Target, a DUF3168 domain-containing protein: MTATIAQARDEILGTFQTAWLADSVSQLLPVLYSDVSQEPPDAGAWARVTINHTASRQATLSGETGARRYRRFGFVTVQLFTPTGEGLTLGDELTTIAVRAFEGVTTAPGRVIFRNVRPIEVGQGGSWFQTNVLADFEYDEVR

Starting binder, a 78-residue minibinder: SKVASMAKRLEAYMQNFEFLQSLFANARDAFRASLGDDDEEEDSLAYLQQSAKALKQMFRVILKFMRKLEEAIEEEQQ

The two are predicted to dock like this:
């Protein structure tokens, strides 16, 4: 099975949300998506999820329009914000949840594959400590 | 205020729920488009079920938070 760009975005975001809502800690924390005009919370931990496509290449040597296979590449970023002055335990828990959301996952029906899932510590900025979890993704689109 | 901050957080949850509704609608459409292909139908049904489960869980989170908000409102009314 293959995906369009829009289907891949939906399946990537749905994969994250399923993991986030399955955990008793993270399910209580709001997630902001970059395509929605929404103010960050005033207090408490929260997350933001963004998706960036980076590259594509045609995977078939020939083919008619509608039968050409393109491999699409990108990465998803989960920005995790936790309150400063409360220690790092919650941030580490949320990081673990976000990493495990993508590690070893192939989505259905679009068959988006995730690779190189890794945390990147950003550090303190204002009221928040920030850690990013990045996951590289790839999928095929026939068009 | 505590109530105002909680109301803002509830608004964020409501927007998450709306987003999950859009994912469910897309999953439903994908399932409808898969009818007649047993392999695609099975995958699309599983995706639809996953979407429904996420929606249900988000609804539970919202209800739990609304109870906390009601308690905070009662405290402030003293």
């Amino acid at each position: 099975m293959t995906a369009t760009i829009a289907q891949a975005r939906d399946e990537i975001l749905g994969t994250f949300q399923t993991a986030w809502l399955a955990d008793s800690v993270s399910q209580l924390l709001p997630v902001l998506y970059s395509d929605v005009s929404q103010e960050p919370p005033d207090a408490g931990a929260w997350a933001r999820v963004t998706i960036n496509h980076t590259a594509s290449r045609q995977a078939t040597l020939s083919g008619e329009t509608g039968a050409r296979r393109y491999r699409r590449f990108g990465f998803v970023t989960v920005q995790l914000f936790t309150p400063t002055g409360e220690g790092l335990t919650l941030g580490d828990e949320l990081t673990t949840i976000a990493v495990r959301a993508f590690e070893g996952v192939t989505t259905a029906p679009g068959r988006v594959i995730f690779r190189n899932v890794r945390p990147i510590e950003v550090g303190q900025g204002g009221s928040w400590f920030q850690t990013n979890v990045l996951a590289d993704f790839e999928y095929d689109e026939v068009r | 205020s505590k109530v105002a901050s909680m109301a803002k957080r509830l608004e964020a949850y409501m927007q998450n729920f709306e987003f999950l509704q859009s994912l469910f609608a897309n999953a439903r459409d994908a399932f409808r488009a898969s009818l007649g292909d047993d392999d695609e139908e099975e995958d699309s049904l599983a995706y639809l079920q996953q979407s429904a489960k996420a929606l249900k869980q988000m609804f539970r989170v919202i209800l739990k938070f609304m109870r906390k908000l009601e308690e905070a409102i009662e405290e402030e009314q003293q």

The site combines a helical face of the target, including Asp10, Glu11, Gln17, Thr18 and Leu21, with the stretch from Gln27 to Asp42 and a loop around Pro109. The binder meets it with two helices. All structures and outcomes here come from computation, and no affinity has been measured. Every edit is made to the binder, on the working design, meaning the best one so far.

The first design puts phenylalanine in place of Tyr47, which lies in the second helix against target Glu11 and Pro109. Predicted binding holds steady, and the starting binder remains the working design. The new ring keeps both contacts and adds target Asp10, suggesting that the hydroxyl contributes little.

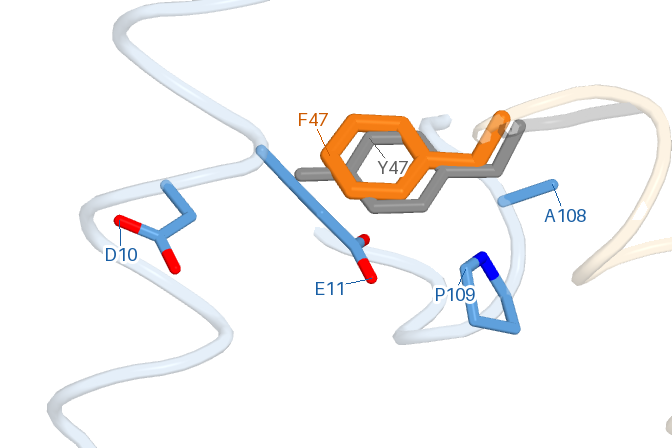
Phenylalanine in place of Tyr47 near target Asp10, Glu11 and Pro109, with the old side chain gray, the new one orange and target residues blue. These views use one predicted model apiece and draw its polar contacts as dashes; the text goes by what most predictions agree on, which may be fewer bonds.

Next comes aspartate in place of Asn16, a first-helix residue that hydrogen-bonds to the backbone of target Val31. The edit produces a large loss in predicted binding and is dropped. No reliable pose emerges. Aspartate has nearly the same shape but lacks the amide's hydrogen-bond donor, and its charge may be costly beside the target's strand.

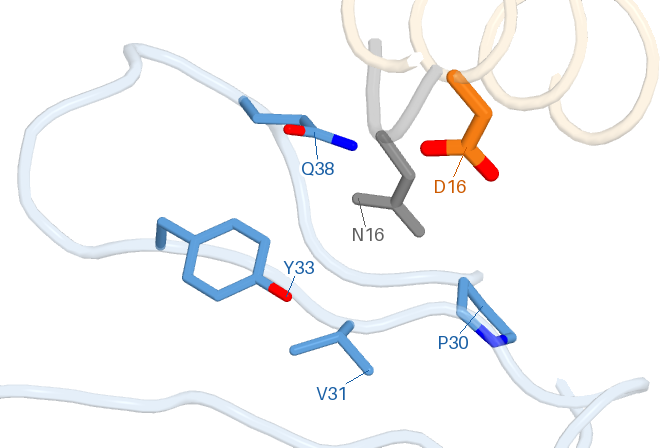
Aspartate in place of Asn16, laid onto the earlier pose near target Val31 and Tyr33.

Methionine in place of Arg9 is paired with asparagine in place of Phe19, both in the first helix. Arg9 bonds to the backbone of target Leu28 and rests on Pro30, while Phe19 covers target Leu13, Gln17 and Tyr33. This binder is predicted to stick far worse and is set aside. Its placement is uncertain, and losing either the hydrogen bond or the hydrophobic cover could be responsible.

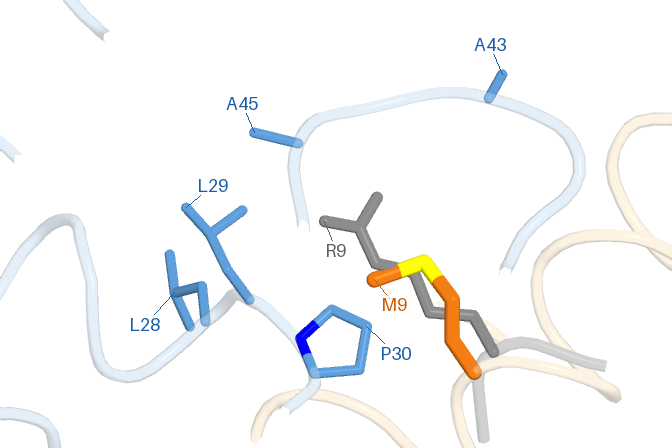
Methionine in place of Arg9 near target Leu28, Leu29 and Pro30.

Another design has leucine in place of both Asn26 and Gln50, which hydrogen-bond from opposite helices to target Asp10 and Thr18 respectively. The pair makes the binder stick much less tightly in the prediction and is not kept. The model finds no convincing arrangement. Leucine can form neither bond, a plausible cost, though the two edits cannot be separated.

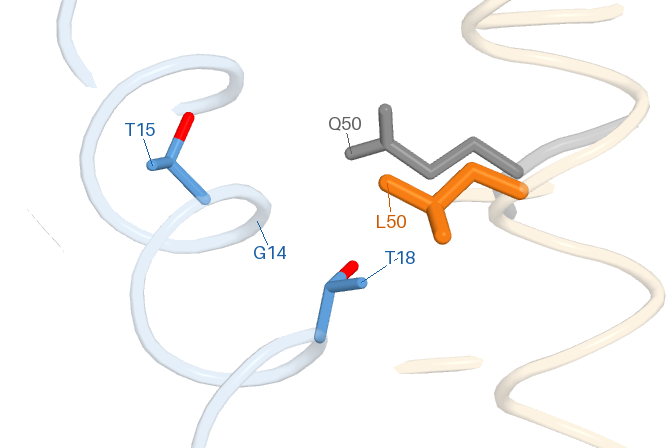
Leucine in place of Gln50, laid onto the earlier pose near target Gly14, Thr15 and Thr18.

Glutamine in place of Phe19 comes with isoleucine in place of Met58. The old residues touch the target's Leu13 patch and its Leu21, respectively. As modeled, the pair severely impairs binding and is discarded, with no dependable pose to inspect. A polar residue may cover the patch poorly, or branched isoleucine may fit badly where methionine could bend.

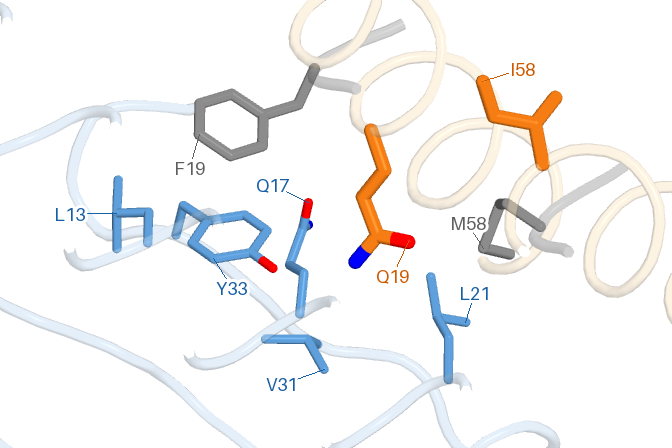
Glutamine in place of Phe19 and isoleucine in place of Met58, laid onto the earlier pose near target Leu13, Gln17, Leu21 and Tyr33.

Lysine in place of Gln15 changes a first-helix residue that touches and hydrogen-bonds to target Gln38. Predicted binding is about level, so glutamine stays. Lysine still leans on Gln38 without the bond, which therefore seems dispensable. Elsewhere, binder Lys8 stops packing against target Asp42, and binder Gln57 loses its bond to target Gln27.

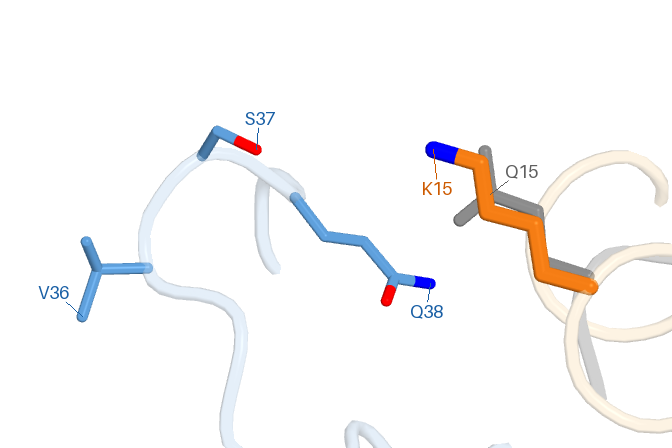
Lysine in place of Gln15 near target Val36, Ser37 and Gln38.

In the second helix, glutamine goes in place of Lys64, which only grazes target Leu28. The edit produces no net change in predicted binding and is not adopted. Glutamine is just as distant, so this position probably lies at the interface's edge.

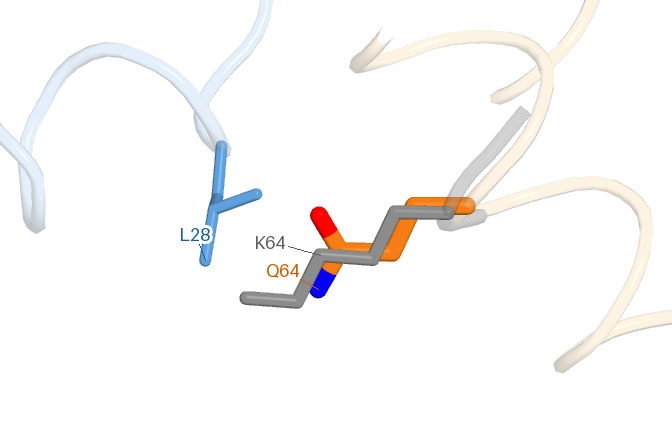
Glutamine in place of Lys64 near target Leu28.

Leucine in place of Lys8 is combined with histidine in place of Tyr47. From the first helix, Lys8 forms salt bridges with target Glu39 and Asp42 and bonds to the backbone of Pro40; Tyr47 lies on target Glu11 and Pro109. This binder is expected to stick far worse and is dropped. It has no well-defined pose. Leucine cannot complement the acidic loop, but the smaller, more polar histidine ring could also be at fault.

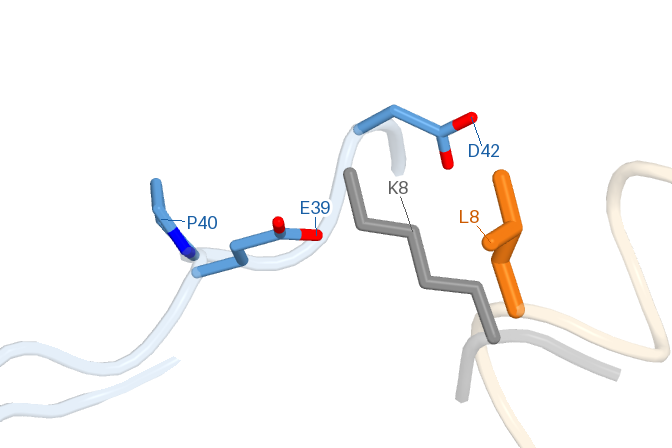
Leucine in place of Lys8 near target Glu39, Pro40 and Asp42.

Isoleucine in place of Ala12 alters a first-helix residue that touches only target Pro30. The edit makes the binder stick more tightly in the prediction, and this becomes the working design. Isoleucine also reaches target Leu32, Gln38 and Pro41, apparently filling a largely hydrophobic hollow that alanine leaves open. Binder Ser5 gains a hydrogen bond to target Asp42, while binder Tyr13 stops packing on target Leu28.

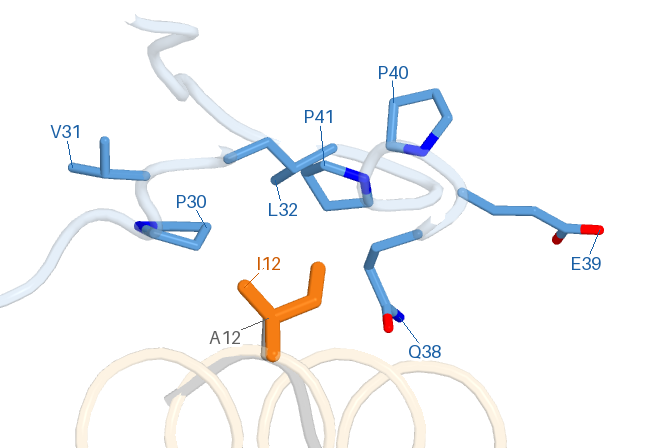
Isoleucine in place of Ala12 among target Pro30, Leu32, Gln38 and Pro41.

Methionine in place of Ile12 and tyrosine in place of Asn16 together change the residue in that hollow and the one bonded to target Val31. The modeled effect is weaker binding, and neither edit is kept. The binder adopts a different pose, with Met12 on target Asp10 and Leu13, and Tyr16 on target Gln17 and Leu21. One or both side chains may fit the original arrangement poorly.

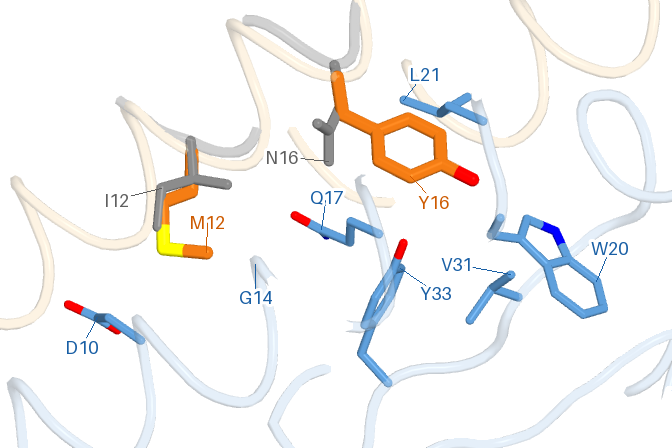
Methionine in place of Ile12 and tyrosine in place of Asn16, with the old binder laid onto the new pose near target Asp10, Gln17 and Leu21.

Glutamate in place of Gln15 revisits the partner of target Gln38. Predicted binding deteriorates, and glutamine stays. Glutamate merely brushes target Ser37, while binder Phe19 and Asp43 lose touch with target Tyr33 and Pro109 respectively. Since lysine is tolerated without the Gln38 bond, the likelier problem is negative charge near an already acidic loop.

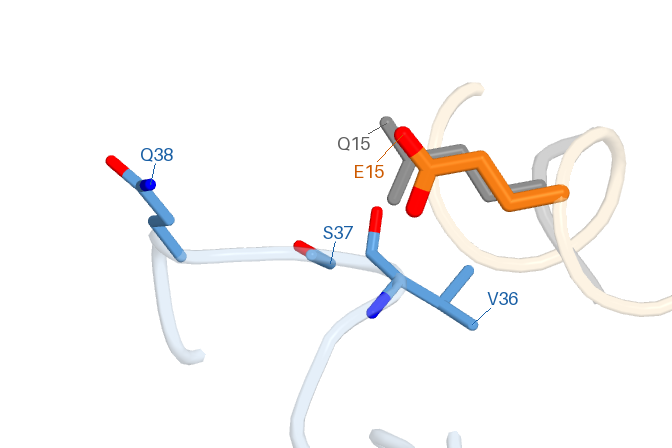
Glutamate in place of Gln15 near target Val36, Ser37 and Gln38.

Phenylalanine in place of Leu20, a first-helix contact of target Gln17, is paired with lysine in place of Met58, which rests on target Leu21. Together they produce a steep loss in predicted binding and are discarded. No trustworthy complex results. The ring may crowd the interface, or the charge may suit a leucine surface poorly.

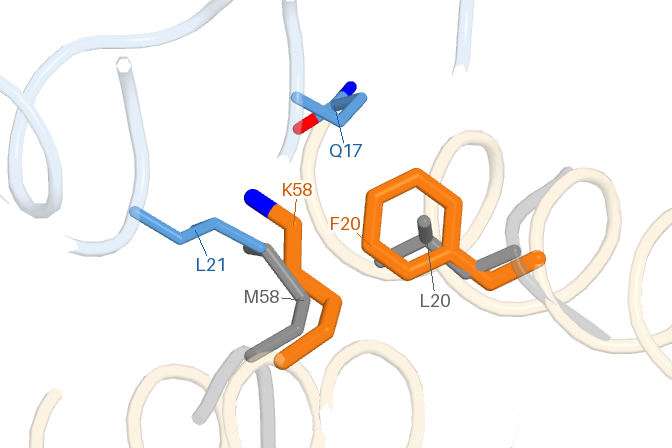
Phenylalanine in place of Leu20 and lysine in place of Met58 near target Gln17 and Leu21.

Valine in place of Ile12 shortens the side chain lying among target Pro30, Leu32, Gln38 and Pro41. This binder is predicted to stick worse, so isoleucine stays. Valine no longer reaches Pro41, and the bond from binder Ser5 to target Asp42 disappears. Isoleucine's extra carbon seems useful in this setting.

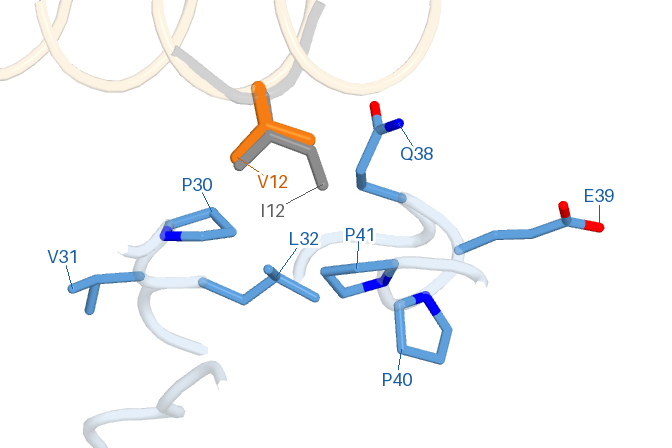
Valine in place of Ile12 among target Pro30, Leu32, Gln38 and Pro41.

Arginine goes in place of Ala30, a first-helix residue with no consistent contact on the target. The edit makes the binder stick much more tightly in the prediction and joins Ile12 in the working design. Arginine forms a salt bridge with target Glu11 and lies against Gln7 and Pro109. Its length and positive charge probably let it engage an acidic surface beyond alanine's reach.

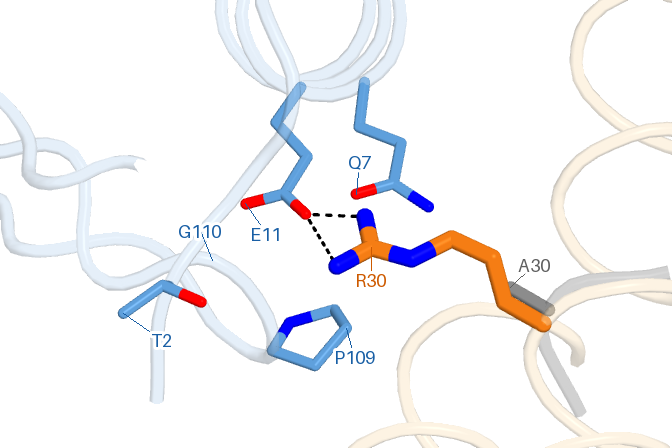
Arginine in place of Ala30 near target Gln7, Glu11 and Pro109.

Threonine in place of Ile12 comes with leucine in place of Phe19. Ile12 now touches target Pro30, Leu32 and Pro41, and Phe19 covers target Leu13, Gln17 and Tyr33. As modeled, binding appears essentially unaffected, and the working design stands. Thr12 retains only Pro30 and Leu19 only Tyr33, so the contacts do not explain the result. Arg30 may make the binder more forgiving than it is in the valine comparison.

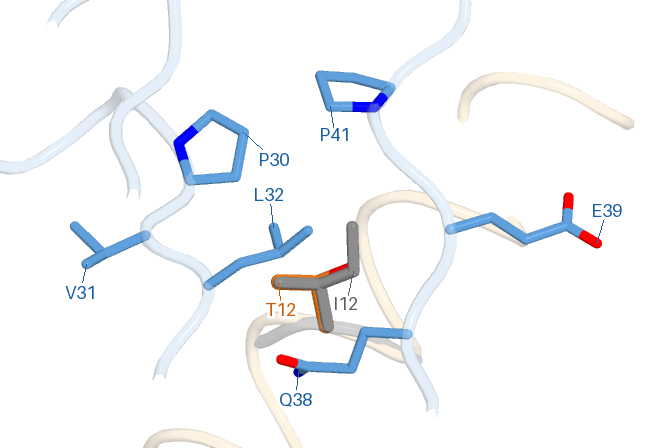
Threonine in place of Ile12 near target Pro30, Leu32 and Pro41.

Isoleucine in place of Leu23 is paired with lysine in place of Gln57. Leu23, in the first helix, touches target Asp10; Gln57, in the second, rests on target Leu21 and hydrogen-bonds to Gln27. Predicted binding holds steady, and neither edit is adopted. Both packing contacts survive without the Gln27 bond, suggesting that it matters little.

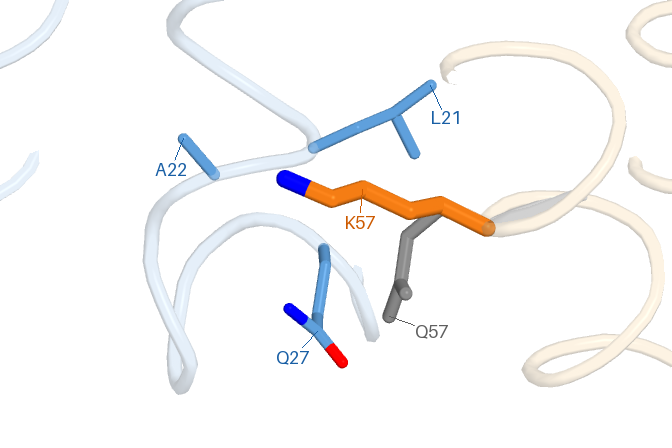
Lysine in place of Gln57 near target Leu21, Ala22 and Gln27.

Leucine in place of Ala54, a second-helix residue that hardly reaches target Leu21, is tried with lysine in place of Gln57, the contact of target Leu21 and Gln27. The pair produces a gain in predicted binding, and both enter the working design. Leu54 settles against target Gln17 and Thr18, while Lys57 keeps Leu21. Fuller packing between the helices is a plausible reason, although neither edit is tested alone.

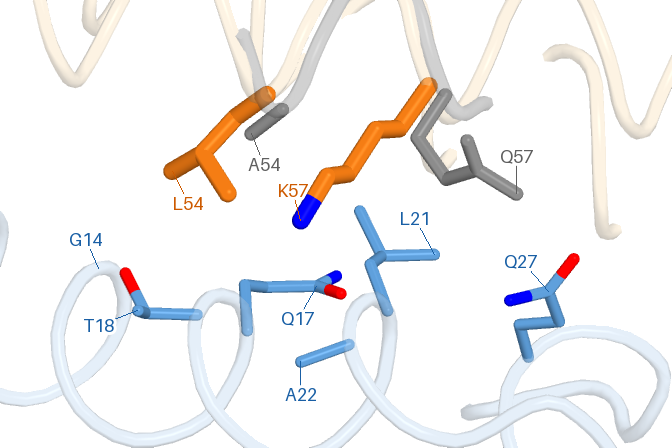
Leucine in place of Ala54 and lysine in place of Gln57 near target Gln17, Thr18, Leu21 and Gln27.

Alanine in place of Lys64 trims the side chain that grazes target Leu28. This binder is expected to stick about as well as the working design, which keeps its lysine. Alanine makes no lasting contact, again consistent with a peripheral position.

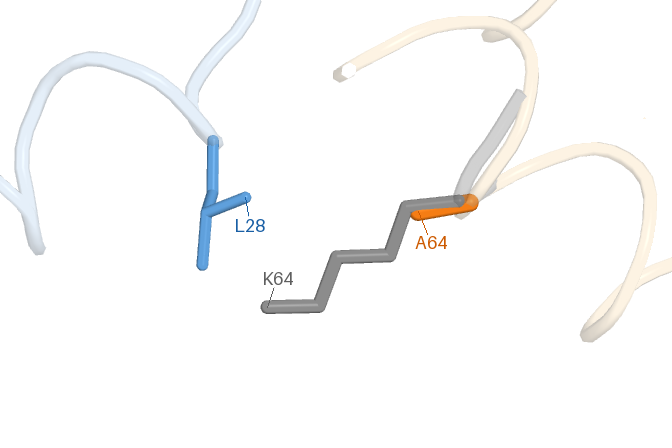
Alanine in place of Lys64 near target Leu28.

The best design overall carries Ile12, Arg30, Leu54 and Lys57. It is predicted to bind far better than the starting binder, with a confidently modeled interface.

Final binder: SKVASMAKRLEIYMQNFEFLQSLFANARDRFRASLGDDDEEEDSLAYLQQSAKLLKKMFRVILKFMRKLEEAIEEEQQ

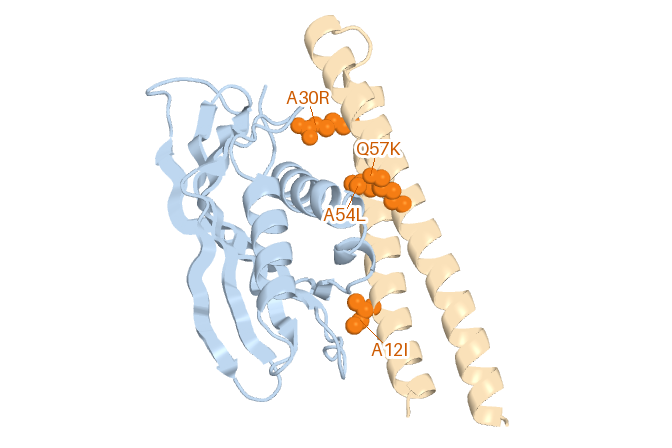
The final complex, with the target pale blue, the binder pale orange and the side chains that differ from the start as orange spheres.

The predictions favor a long, positive side chain at binder position 30, where arginine pairs with target Glu11 and, in the final model, also hydrogen-bonds to Gln7 and the backbone of Thr2. They favor isoleucine over alanine or valine at 12, facing target Pro30 and Pro41, although threonine is tolerated alongside Leu19 once Arg30 is present. Leu54 and Lys57 are favored as a pair against the target's helix from Gln17 to Leu21. Asn16 is worth keeping for its bond to the target's Val31 backbone.

Evidence from paired edits, which is less certain, supports keeping binder Lys8 at the acidic loop, Arg9, Asn26 and Gln50 as hydrogen-bond partners, and hydrophobic residues at 19, 20 and 58. Position 47 accepts tyrosine or phenylalanine, and 64 is permissive. The predictions argue against negative charge at 15 or 16, and suggest caution with polar residues at 19 or replacements for Met58.